# A helical minibinder against a Sulfurimonas Rrf2 regulator

The starting design was a 75-residue, three-helix minibinder that laid its first helix across an Rrf2-family transcriptional regulator from Sulfurimonas.

Target sequence, possibly a single domain: MAIISTKGAYGLTAIIILAKEDNAKLLQIKDIAAKGDIPQNYLEQILVLLKKSGLVESVRGANGGYKLSRDKNNISVYEVLNSLECCMAQTDNKSNDNMLQAFWEDTQEKVKEIFQLSIKELEEFLEKDSKNITYHI

Starting binder: HNNESAGLAILIQILLEIMIVRKLSPDKKLREKIIEFLFKERKKMLEERPGESPEIKERIEKRMQKELEEVKNEN

Predicted starting complex, target first:
């Protein structure tokens, strides 16, 4: 059972990869797929949704590619997941552990609040390797 | 050259799931149980990825273990 779906995780992965680039630089889909280890045809479907929601822009042509439409401080995790029409703390399976299912049903609305964190904040959380790193030297 | 970690999607999944569980689970014992279940599932996913660098896998597993220890030390 996955609390965050693979589609949601791939979408956030694509957004993070784009967020690390200079605002002027475009990445081709093959480069995003390779960097994120995302099946390219699945990534194409994800990028269509992200573009439709105004989170990414695309430029056609040999020198084209994708970039974020907005500053990563102004894109929330919830916004990305919502644009993919899925994929937060959902269990569509009928045979979930009753205690875990009750937890998720109780917390769904609270999850929306938690996921208001920005893509910049998610980036910082991902790069945090250890609580003890600040205590050395 | 590989600047981006293979397994970034798995790392995103587990860290967001931990964030949810740590902030919203009402009971420490339940938090630990849920986190251990999630680590088992994500470790399985990581092991099933072909071509995954052993270094990247180890780094992700170390991060997951640190997050589990942090949960165990919470009140």
């Amino acid at each position: 059972m996955a609390i965050i779906s693979t589609k949601g995780a791939y979408g956030l992965t694509a957004i993070i990869i784009l967020a690390k680039e200079d605002n002027a630089k475009l990445l081709q889909i093959k480069d995003i797929a390779a960097k994120g280890d995302i099946p390219q045809n699945y990534l194409e479907q994800i990028l269509v949704l992200l573009k439709k929601s105004g989170l990414v822009e695309s430029v056609r042509g040999a020198n084209g590619g994708y970039k974020l439409s907005r500053d990563k401080n102004n894109i929330s995790v919830y916004e990305v997941l919502n644009s993919l029409e899925c994929c937060m703390a959902q269990t569509d399976n009928k045979s979930n552990d009753n205690m875990l299912q009750a937890f998720w049903e109780d917390t769904q609305e609270k999850v929306k609040e938690i996921f208001q964190l920005s893509i910049k904040e998610l980036e910082e959380f991902l790069e945090k390797d250890s609580k003890n790193i600040t205590y050395h030297i | 050259h590989n600047n981006e970690s293979a397994g970034l999607a798995i790392l995103i999944q587990i860290l967001l799931e931990i964030m949810i569980v740590r902030k919203l689970s009402p009971d420490k014992k339940l938090r630990e149980k849920i986190i251990e279940f999630l680590f088992k599932e994500r470790k399985k996913m990581l092991e099933e990825r072909p071509g995954e660098s052993p270094e990247i896998k180890e780094r992700i597993e170390k991060r997951m273990q640190k997050e589990l220890e942090e949960v165990k030390n919470e009140n």

On binder helix 1, Leu8, Ile12, Leu15, Leu16, Met19 and Ile20 covered a largely hydrophobic target surface that included Leu12, Phe115, Phe125 and Leu126. The binder's Gln13 and Glu17 hydrogen-bonded to the target's N-terminal backbone, while the loop after helix 2 lay beside target Asp37.

All structures and outcomes here were computed rather than measured, with each edit judged by how a structure predictor rated the interface. Each mutant was built on, and compared with, the best design so far, called the template.

## The margins of helices 1 and 3

Arg22Gln changed a helix 1 residue that had no stable contact with the target. The mutant ranked about level with the template and was set aside. Glutamine made no contact either, and the few lost by binder Leu24 and Arg63 apparently mattered little.

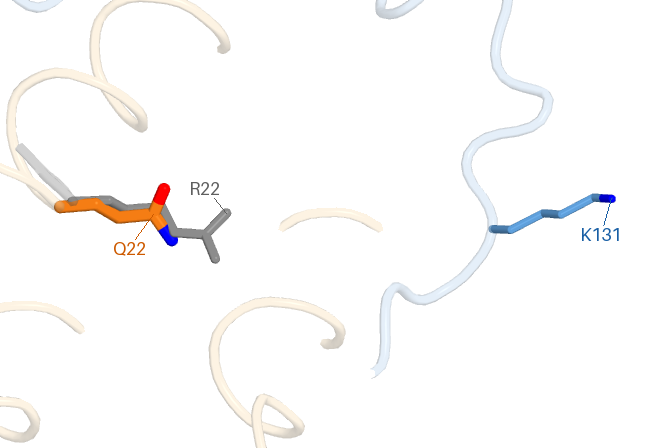
Arg22Gln near target Lys131, with the old side chain gray, the new one orange and target residues blue. Dashes in these pictures mark polar contacts in a single prediction; the description keeps to bonds found in a majority of the models.

Glu70Tyr replaced a similarly unengaged residue on helix 3. The calculation had no real preference, so glutamate stayed. The tyrosine did rest against target Tyr135, but an added contact need not bring an advantage.

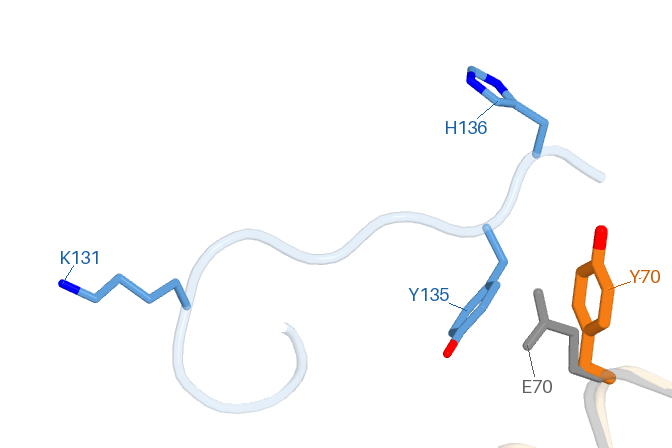
Glu70Tyr with target Lys131, Tyr135 and His136.

## The binder's N-terminal segment and loops

Ser5Phe altered a residue just before helix 1 that only grazed target Lys35. It came out ahead in the prediction and became the template. The ring lay against target Ile17, Lys20 and Lys35, with a main-chain hydrogen bond to Lys35, and binder Glu4 gained a salt bridge to that same lysine. Lysine stems are hydrocarbon, so together with the isoleucine they probably offered a nonpolar patch that serine was too small to cover.

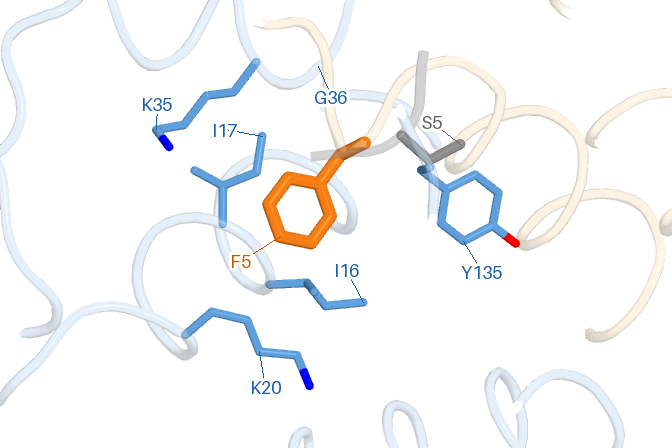
Ser5Phe among target Ile16, Ile17, Lys20, Lys35 and Tyr135.

Gly51Asn added a side chain in the loop after helix 2, where glycine had no lasting target partner. The ranking hardly moved, and the template was retained. The asparagine found no partner in this model either.

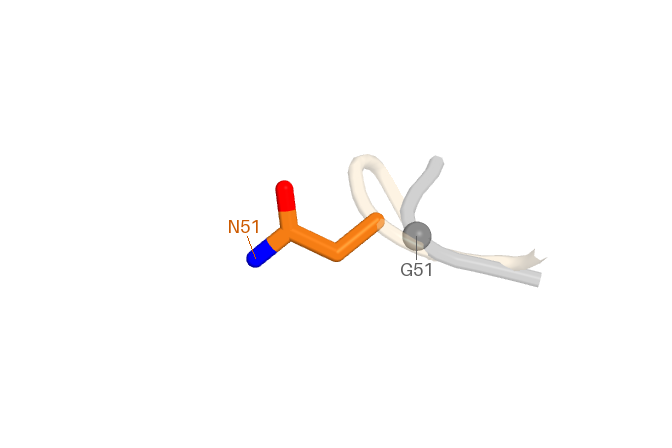
Gly51Asn, with no target residue near enough to draw.

Phe5Tyr put a hydroxyl on the ring lying against target Ile17, Lys20 and Lys35. The two versions performed alike in silico, and Phe5 remained. Tyrosine preserved those contacts and also reached target His136, which suggests that the shared ring was what counted.

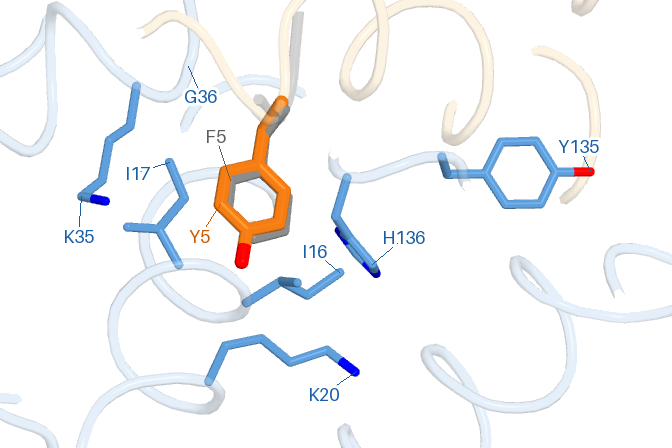
Phe5Tyr with target Ile17, Lys20, Lys35 and His136.

Ser25Val changed the loop residue just after helix 1, which touched target Phe103. The calculation favored it, and it was carried forward. Valine itself held no persistent target contact. Elsewhere, binder Arg49 gained a salt bridge to target Asp37, while binder Lys66 lost its bridge to target Asp129. These contacts do not readily explain the gain.

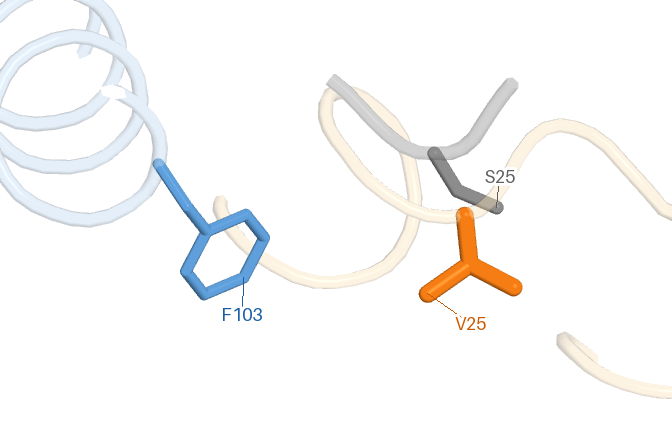
Ser25Val beside target Phe103.

Glu52Ile removed a loop carboxylate that sat close to another, that of target Asp37. This mutant ranked better and took over as the template. Isoleucine did not engage the target, but binder Arg49 now hydrogen-bonded to target Tyr10 and the backbone of Asp37. Relief of charge repulsion was the likely benefit, perhaps also letting the arginine settle against the target.

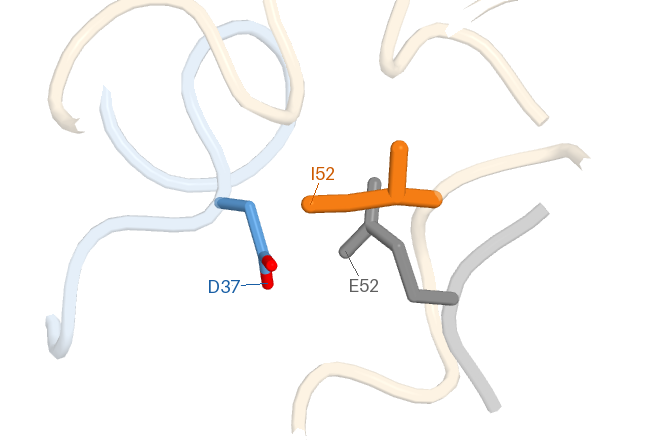
Glu52Ile near target Asp37.

## The middle of helix 1

Leu15Val shortened a side chain that leaned on target Phe125. The prediction was essentially unchanged, so leucine was kept. Valine still met Phe125 and also touched target Leu126, so a smaller aliphatic group seemed sufficient.

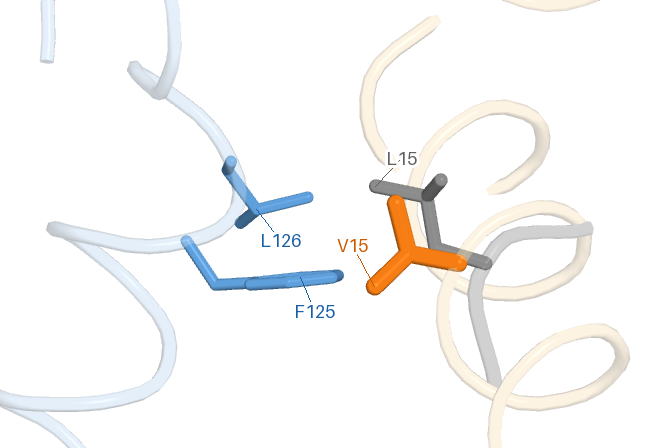
Leu15Val with target Phe125 and Leu126.

Ile14Phe enlarged a neighboring residue with no consistent target contact. It came out even and was not adopted. The ring also stayed out of the interface, and new contacts from binder Leu16 and Met19 brought no evident benefit.

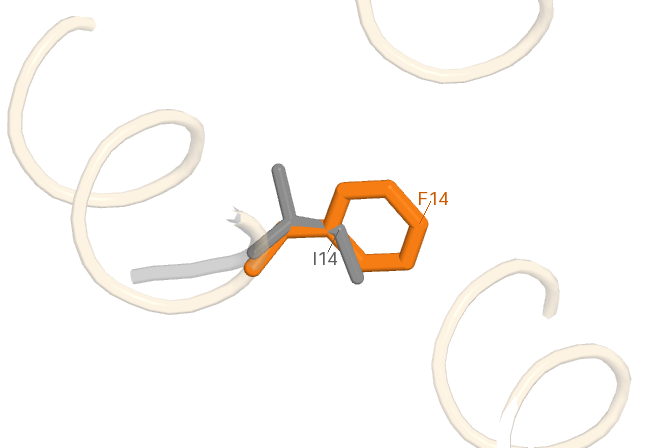
Ile14Phe, with no target residue within drawing range.

Glu17Asn altered a residue that lay against target Ile3 and Ile4 and hydrogen-bonded to the backbone of each. The mutant underperformed in silico and was dropped. Asparagine still touched both isoleucines and bonded to Ile4, but the bond to Ile3 was gone. A shorter, neutral amide probably could not span that stretch of backbone as the carboxylate had.

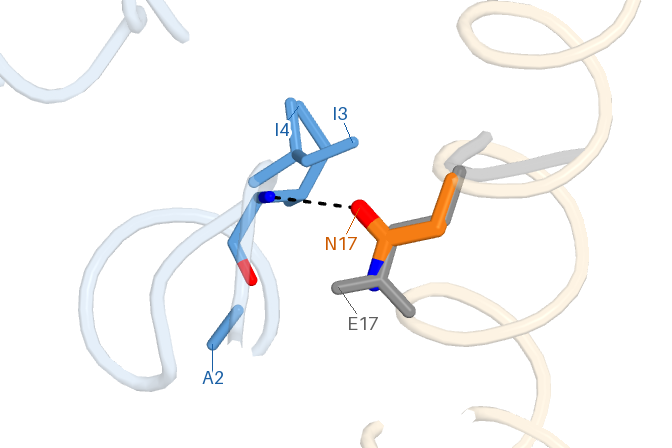
Glu17Asn alongside target Ala2, Ile3 and Ile4.

## Helix 2 and the loop beyond it

Gly51Asn was tried again, now on a template carrying Val25 and Ile52, where the glycine still lacked a target contact. This time it outperformed the template in silico and replaced it. The asparagine nestled against target Asp37 and hydrogen-bonded to it, while binder Asn3 gained a bond to the backbone of target Ala34. Removing the adjacent Glu52 may have let the loop approach Asp37, although no mutant separated that effect from the influence of Val25.

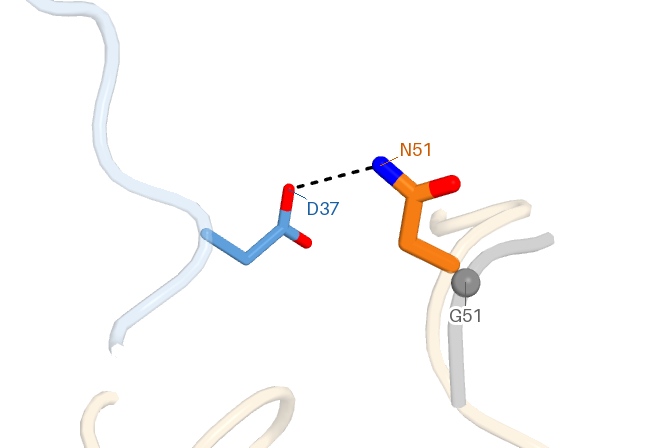
Gly51Asn beside target Asp37.

Arg42Tyr replaced a helix 2 residue that only brushed target Met1, Ala2 and Ile3. It came out behind, so arginine stayed. Tyrosine made only glancing contact with Ala2, and hydrogen bonds disappeared between binder Asn3 and target Ala34, and between binder Arg49 and target Tyr10. The cost may have been indirect, since the local contacts explain little.

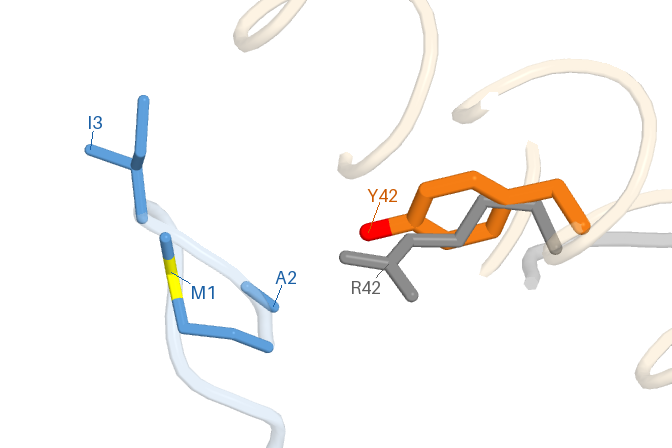
Arg42Tyr with target Met1, Ala2 and Ile3.

## The target-facing side of helix 1

Glu17Leu put a hydrocarbon in place of the carboxylate bonded to the backbone of target Ile3 and Ile4. It ranked far worse and was discarded. Leucine touched only Ile3 and made no hydrogen bonds, and binder Ile20 lost contact with target Ile4. Although the target's side chains here are greasy, its backbone apparently needed a polar partner.

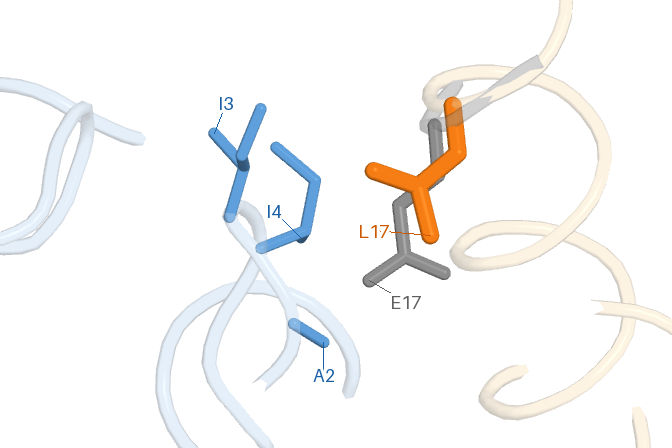
Glu17Leu with target Ala2, Ile3 and Ile4.

Leu15Phe introduced a ring where leucine met target Phe125. The calculation disfavored it, and the template stood. The new ring still touched Phe125, but contacts shifted elsewhere, including the loss of binder Leu24's contact with target Ile114. Since valine had been tolerated, the extra bulk may have disturbed the seating of the helix.

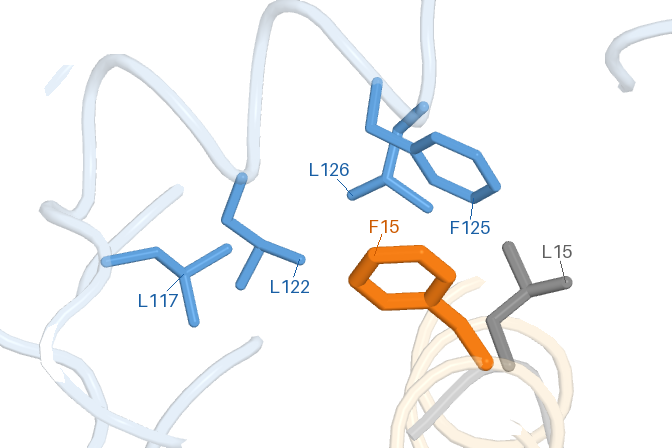
Leu15Phe among target Leu117, Leu122, Phe125 and Leu126.

Glu17Pro substituted a cyclic residue for the glutamate that held the main chain of target Ile3 and Ile4. The mutant fell far behind in the prediction and was not kept. Proline touched only Ile3, and binder Leu8 and Leu11 came away from target Leu126. Like leucine, proline offers no side-chain hydrogen bonds, and it probably strained the helix as well.

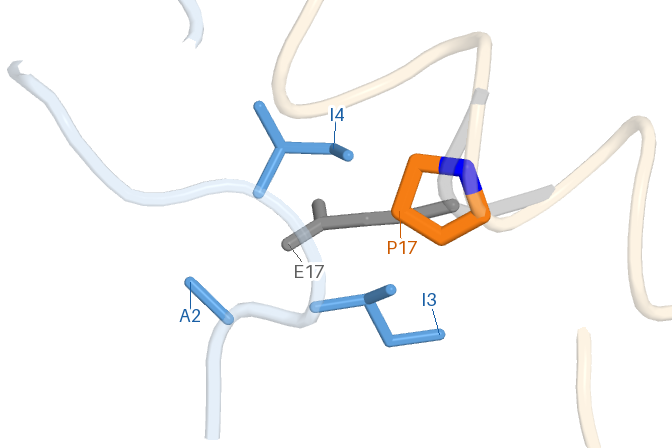
Glu17Pro next to target Ala2, Ile3 and Ile4.

## The loop facing target Asp37

Arg49Phe replaced the arginine that formed a salt bridge with target Asp37 and hydrogen-bonded to its backbone and to target Tyr10. It ranked worse, leaving the template unchanged. The ring merely skimmed target Tyr10, Gly36 and Asp37, and presumably could not make up for the lost charge and hydrogen-bond donors.

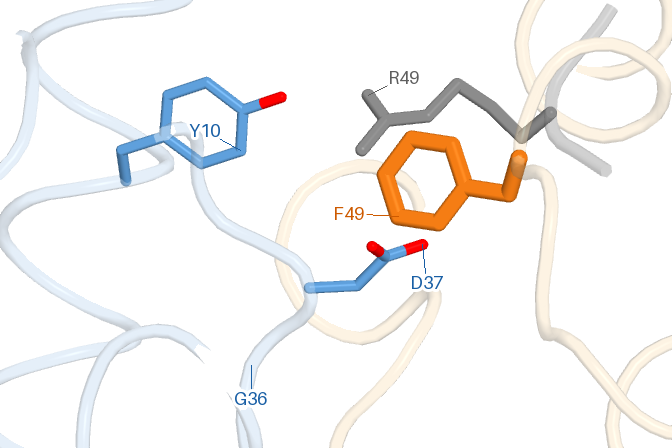
Arg49Phe with target Tyr10, Gly36 and Asp37.

## The whole interface

The best design overall was Ser5Phe + Ser25Val + Gly51Asn + Glu52Ile. It ranked far better than the start, and its interface was predicted with confidence.

Final binder: HNNEFAGLAILIQILLEIMIVRKLVPDKKLREKIIEFLFKERKKMLEERPNISPEIKERIEKRMQKELEEVKNEN

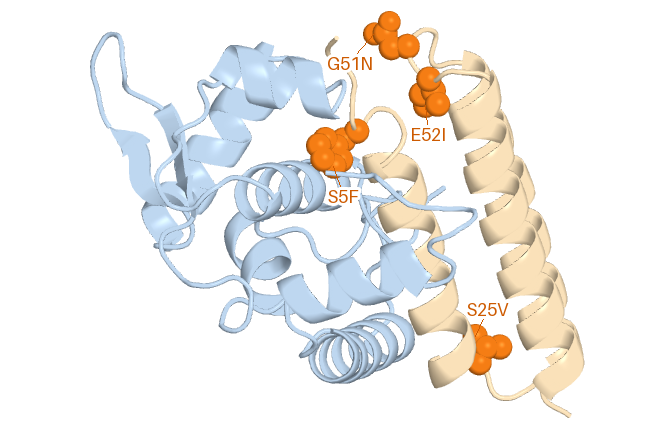
The final complex, with the target pale blue, the binder pale orange and side chains that differ from the start as orange spheres.

The predictions favored a binder that kept a hydrophobic face on helix 1, at positions 8, 11, 12, 15, 16, 19 and 20, with Gln13 and Glu17 bonding to the target's N-terminal backbone. Position 17 was the most sensitive tested: glutamate was preferred, asparagine was worse, and leucine and proline were far worse. Position 15 suited an aliphatic residue, either leucine or valine.

Around that core, the calculation favored an aromatic ring at binder position 5, against target Ile17, Lys20 and Lys35, and valine at 25 for reasons that remained unclear. Facing target Asp37, it preferred arginine at 49, an uncharged residue such as isoleucine at 52 and, in that setting, asparagine at 51. The things to avoid, by these predictions, were negative charge beside target Asp37, aromatic replacements at binder positions 15, 42 and 49, and above all a side chain at 17 that cannot hydrogen-bond to the target's backbone.